The target is a YwqK family antitoxin from Helicobacter bilis: MQGSCKGILKHGKFVGYYPSGILAWEVHYKDDKLHGRFSHFYPNGSPHFTGFYKDGVLHGDFTQYARDNTALKTTFKKGVLHNWLYVITEGKRIQALQYYYGKLTAQKYLN

The starting nanobody, numbered sequentially along its chain, is: QVKLEESGGGSVQTGGSLRLTCAASGRTISNFAMGWFRQAPGKEREFVSGINWDGSRTGYADSVKGRFTISRDNAKNTVDLQMNSLKPEDTAIYYCAASYLAILRLSESQYLYWGQGTQVTVSS

Co-folded model of the target and the binder:
């Protein structure tokens, strides 16, 4: 685990590695709170999920990649799902879920 | 697309132990976060425990911390809940659930696939 501090507070980019030496994650802090872009990687180095934090909570676009060619794209607001969550297989949206501040309000299958 | 079946429920005395198993079929659960929820008579369904896709992060409701342990076996396509030091307050129908998000989430609305539930009854 490598990063920097400002006094006793975390600030800036922090990274972590698997025992293999492959990058496992990158995060950003602002005054000891997660803030800005973050990314996580599978042990083989391929992308797993990425998104944004704002003042310690998930906020903004979020993308997740599964090993079976499925991807998930969604948005967080104030730490909860907000707006659409899309399940994508081989480049095509196959399912969509709509959230309003963490509550599921709609669901549909896409062909 | 994912079918979840709970087993291991039953009746025990206060202080006893039970192990619940959630077996998945249709798709591997290695891409899902998994959770256990419970519903006691006359109450809303509540979060009990959850586990992220590779088992590296777990979460527990305060009422079960230190007594319940969640684990997963992606090769067997199962998730277990070991319940120790059971109390009458743990009496409920226990449900297994799966979320598309691989990261652990506590909200019921994140879970799209649900089992039919298994009864756990703890007597005095």
């Amino acid at each position: 685990m490598q990063g920097s501090c400002k006094g006793i507070l975390k600030h800036g980019k922090f990274v972590g590695y698997y025992p293999s030496g492959i990058l496992a994650w990158e995060v950003h802090y602002k005054d000891d709170k997660l803030h800005g872009r973050f990314s996580h990687f599978y042990p083989n180095g391929s992308p797993h999920f990425t998104g944004f934090y704002k003042d310690g909570v998930l906020h903004g676009d979020f993308t997740q990649y599964a090993r079976d060619n499925t991807a998930l794209k969604t948005t967080f607001k104030k730490g909860v799902l907000h707006n659409w969550l899309y399940v994508i297989t081989e480049g095509k949206r196959i399912q969509a879920l709509q959230y309003y501040y963490g509550k599921l309000t709609a669901q549909k299958y896409l062909n | 697309q994912v079918k979840l079946e709970e087993s291991g429920g039953g009746s025990v005395q206060t202080g006893g132990s039970l192990r619940l198993t959630c077996a998945a079929s249709g798709r591997t659960i290695s891409n899902f976060a998994m959770g256990w929820f419970r519903q006691a008579p006359g109450k809303e369904r509540e979060f009990v425990s959850g586990i992220n896709w590779d088992g590296s992060r777990t979460g527990y409701a305060d009422s079960v911390k230190g007594r319940f342990t969640i684990s997963r076996d992606n090769a067997k396509n199962t998730v277990d809940l070991q319940m120790n030091s059971l109390k009458p307050e743990d009496t409920a129908i226990y449900y297994c659930a799966a979320s598309y998000l691989a990261i652990l989430r506590l909200s019921e609305s994140q879970y799209l696939y649900w089992g039919q539930g298994t009864q756990v009854t703890v007597s005095s």

Every structure and outcome here is a prediction drawn from a modelled interface, not a measurement.

What happens with S to I at binder position 109? This CDR3 serine has a backbone hydrogen bond to target Y99 and also bonds to the backbone of target G102. The candidate ranks far worse, so the starting design remains the template, the best design so far. No reliable pose emerges, perhaps because branched isoleucine is bulkier and lacks serine's hydroxyl.

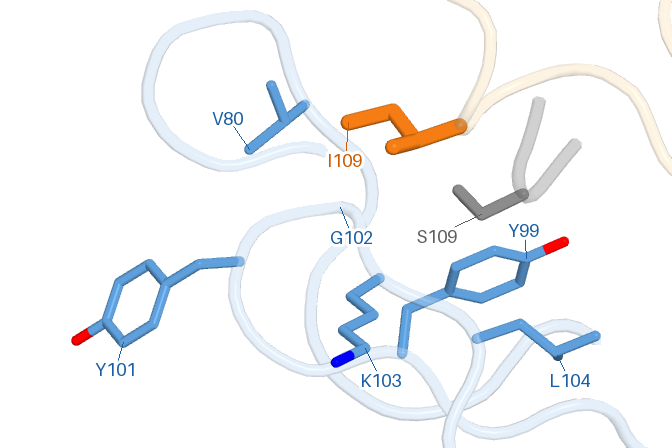
S to I at position 109 near target Y99 and G102, with the old side chain gray, the new one orange and target residues blue. Here and below, any dashes link polar atoms that lie close in one sampled model; the text follows the consensus of the predictions, so the two can differ.

How does Q to W at position 110 fare, where the CDR3 glutamine rests against target L81? It ranks far worse and is dropped. The binder cannot be placed with confidence, and the large indole may not fit here.

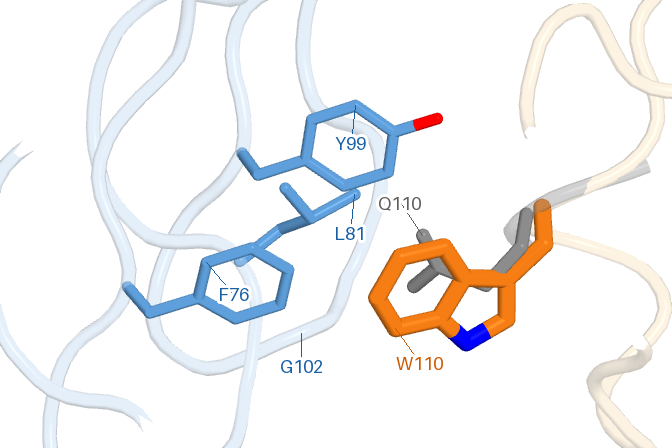
Q to W at position 110, beside target F76, L81 and Y99.

What about R to Q at position 27, whose CDR1 arginine forms a salt bridge with target D68? The candidate ranks worse, leaving the template unchanged. Its pose is uncertain, but neutral glutamine cannot form a salt bridge, which is a plausible cause.

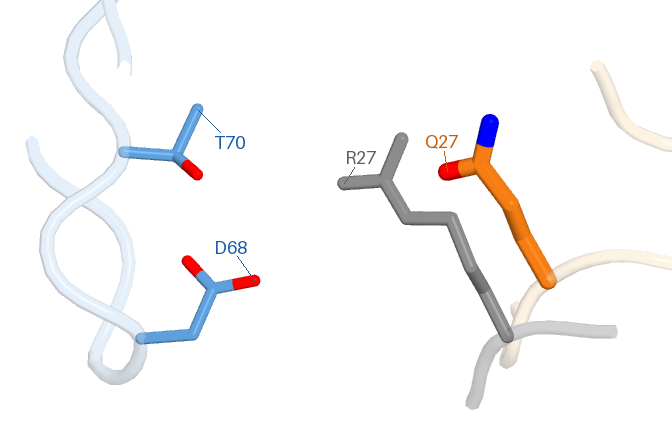
R to Q at position 27, with target D68 and T70.

What comes of pairing N to D at position 31 with Q to Y at position 110? The CDR1 asparagine touches target A66, and the glutamine touches target L81. Together the edits rank better, and both enter the template.

Binder D31 lies against target Y42, A66 and R67, makes a backbone hydrogen bond to H48, and engages R67 through a salt bridge and a hydrogen bond to its backbone. Binder Y110 keeps target L81 and bonds to its backbone, while binder I103 loses target F62. The added polar contacts probably help, though this candidate cannot separate the edits.

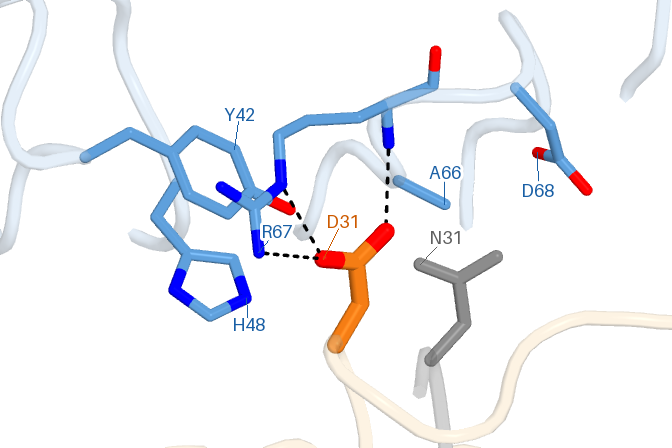
N to D at position 31, among target Y42, H48, A66 and R67.

With that tyrosine touching target L81 and bonding to its backbone, what does Y to W at position 110 do? It ranks far worse, so tyrosine stays. Tryptophan again yields no dependable pose, suggesting that the site has room for a single ring but not a fused pair.

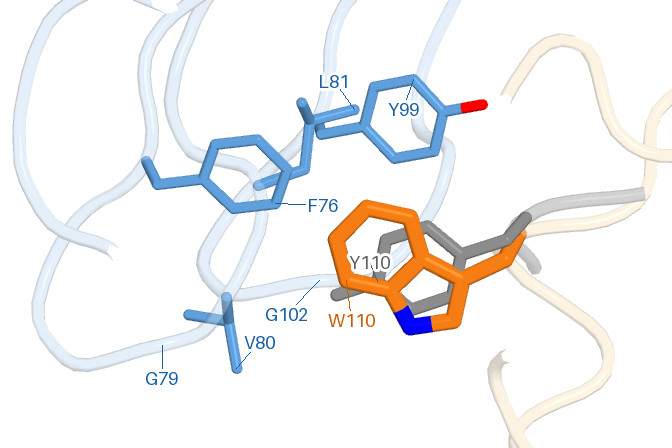
Y to W at position 110, near target L81, Y99 and G102.

Where does A to V at position 102 land? This CDR3 alanine sits against target H48 and F49, with a backbone hydrogen bond to Q64. The candidate ranks about the same and is not adopted. Valine keeps that bond and touches target F49 and Q64. Binder I103 regains target F62, but binder D31 loses target Y42 and its polar links to R67, so gains and losses may cancel.

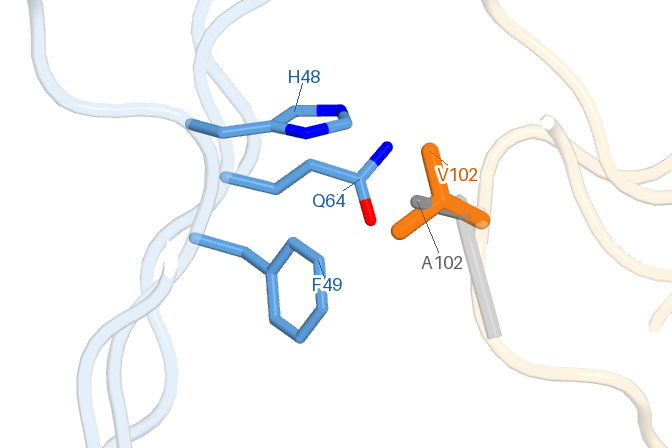
A to V at position 102, with target H48, F49 and Q64.

In CDR2, tryptophan leans on target Y42 and H48, so what follows from W to F at position 53? The result ranks worse, and the template keeps tryptophan. There is no trustworthy pose to inspect, but the smaller ring may cover this aromatic patch less well.

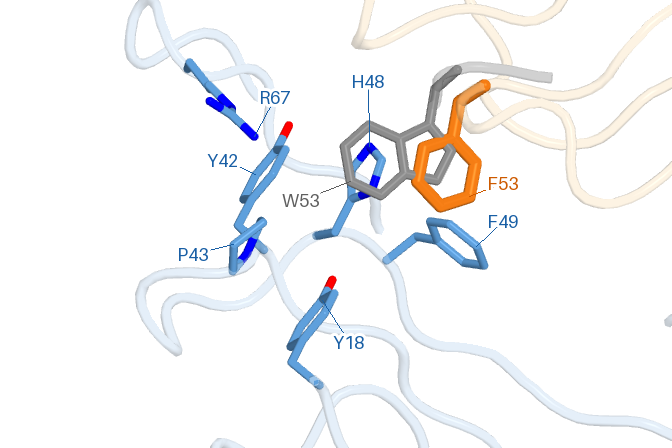
W to F at position 53, near target Y42, P43 and H48.

What if W to L at position 53 comes with I to L at position 103? The tryptophan contacts target Y42 and H48, and the CDR3 isoleucine contacts target F49. This pair ranks far worse and is discarded. The pose is unresolved. Losing the broad ring would fit the phenylalanine result, although the change of shape at 103 may also matter.

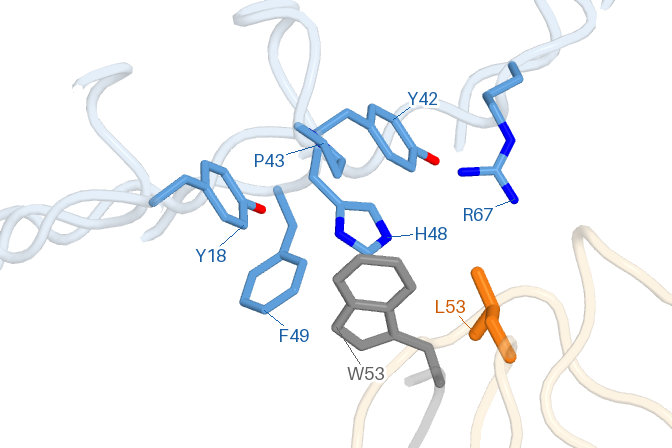
W to L at position 53, near target Y42, H48 and F49.

How does S to L at position 109 compare, given the serine's hydrogen bonds to target Y99 and G102? It ranks worse, and serine is retained. Like isoleucine, leucine leaves the placement uncertain, which suggests a need for a small, polar residue beside this target loop.

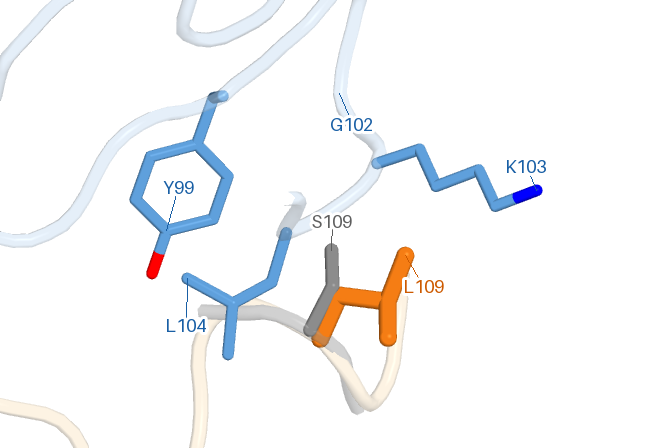
S to L at position 109, with target Y99, G102 and L104.

What does S to R at position 107 bring, where the CDR3 serine has no lasting contact with the target? The candidate ranks better and becomes the template. Arginine lies against target V80 and G102, and binder Y110 now touches G102 too. No salt bridge appears, so reach may matter more than charge.

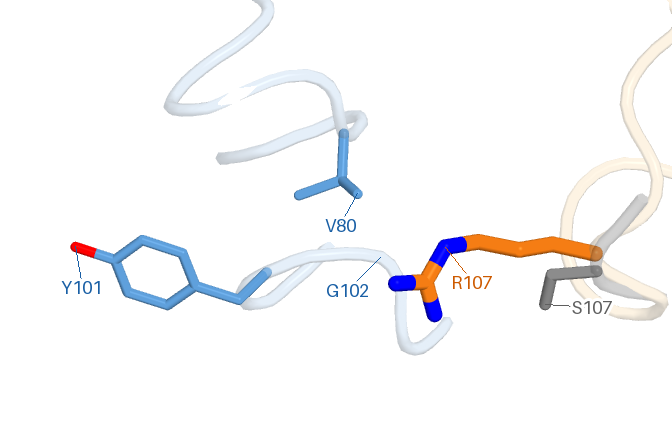
S to R at position 107, beside target V80, Y101 and G102.

What is the effect of Y to L at position 100? This CDR3 tyrosine touches target L72, L85, V87 and Q95, hydrogen bonds to Q95, and has a backbone hydrogen bond to Q64. Leucine ranks better and is carried forward. It retains only the Q64 bond and the L85 contact, while binder L112 loses target L97. The contacts do not explain the gain.

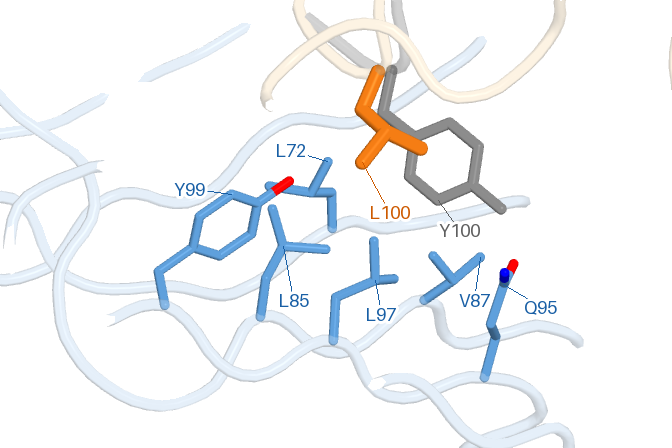
Y to L at position 100, among target L72, L85, V87 and Q95.

And F to Y at position 32, where the CDR1 phenylalanine only grazes target Q64 and A66? The ranking is essentially unchanged, so the template stands. Tyrosine settles against target A66 and hydrogen bonds to D68, and binder D31 gains a hydrogen bond to target Y42. Such bonds may only repay the cost of displacing water.

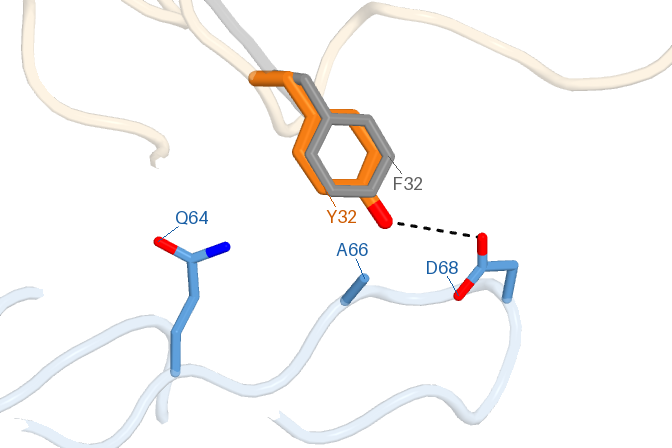
F to Y at position 32, with target Q64, A66 and D68.

How does R to L at position 105 turn out? The CDR3 arginine hydrogen bonds to the backbone of target G79. The candidate ranks about level with the template and is set aside. Leucine touches target F76 instead, while binder I103 and L112 recover target F62 and L97, respectively. Nonpolar packing seems to offset the lost bond.

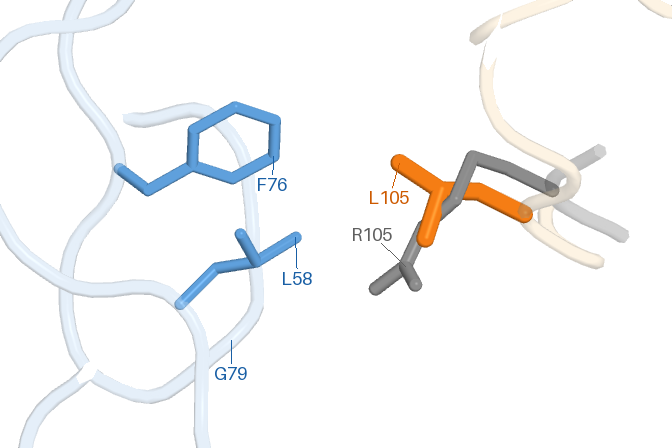
R to L at position 105, near target L58, F76 and G79.

What happens on restoring the original residue, D to N at position 31? The aspartate touches target Y42, A66 and R67, pairing with the charge of R67 and bonding to its backbone. Asparagine ranks worse, so aspartate stays. Only the A66 contact survives here, and binder L100 and A102 lose target L85 and H48, respectively. Since the two side chains are similar in shape, this lone edit points to the negative charge as the useful feature.

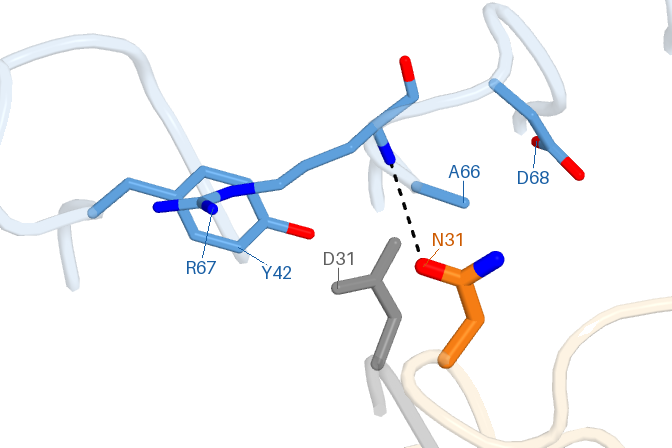
D to N at position 31, with target Y42, A66 and R67.

What about F to S at position 32 together with R to H at position 107? The phenylalanine brushes target Q64 and A66, and the arginine rests on target V80 and G102. The combination ranks worse, and neither edit is kept. Serine makes no persistent contact, and histidine just reaches G102. Binder D31 gains a hydrogen bond to target Y42 but stops packing against R67, while binder L100 and A102 lose target L85 and H48. Either edit could be loosening the interface.

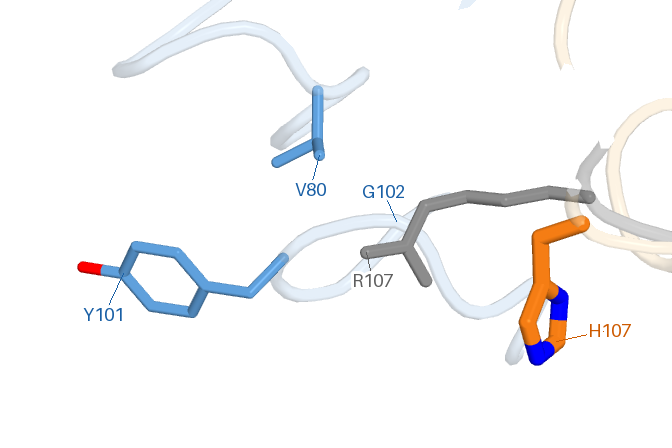
R to H at position 107, beside target V80, Y101 and G102.

Where does R to L at position 107 rank, replacing the arginine that meets target V80 and G102? It comes out about the same, and the template keeps arginine. Leucine still packs against G102, supporting the idea that contact counts for more than positive charge here.

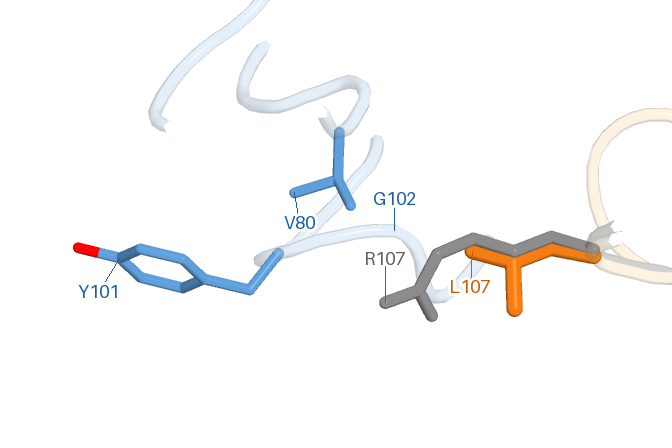
R to L at position 107, beside target V80, Y101 and G102.

The best design overall carries N to D at position 31, Y to L at position 100, S to R at position 107 and Q to Y at position 110. It ranks far better than the start, and its interface is confidently predicted.

Its sequence is: QVKLEESGGGSVQTGGSLRLTCAASGRTISDFAMGWFRQAPGKEREFVSGINWDGSRTGYADSVKGRFTISRDNAKNTVDLQMNSLKPEDTAIYYCAASLLAILRLRESYYLYWGQGTQVTVSS

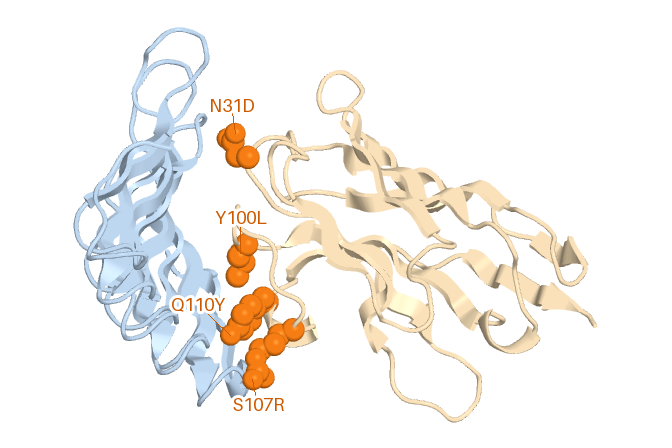
The final complex, with the target pale blue, the binder pale orange and side chains that differ from the start as orange spheres.

Against this target, the predictions favor charge pairing in CDR1, with binder R27 facing target D68 and binder D31 facing target R67. In CDR2, they favor the broad ring of W53 over target Y42 and H48.

CDR3 carries the rest. Its nonpolar run of L100, L101, A102 and I103 covers target strand residues including F49, F62, L72 and L85, with backbone hydrogen bonds to Q64. Further along the binder, the predictions prefer a side chain at 107 that packs against target G102, as arginine and leucine do, a small polar serine at 109, and tyrosine at 110, though that edit is never tested alone. Tyrosine at 32, valine at 102 and leucine at 105 are tolerated without benefit.

For predicted binding, the things to avoid are neutral amides at 27 or 31, smaller side chains at 53, bulky aliphatic ones at 109, tryptophan at 110, and serine at 32 combined with histidine at 107.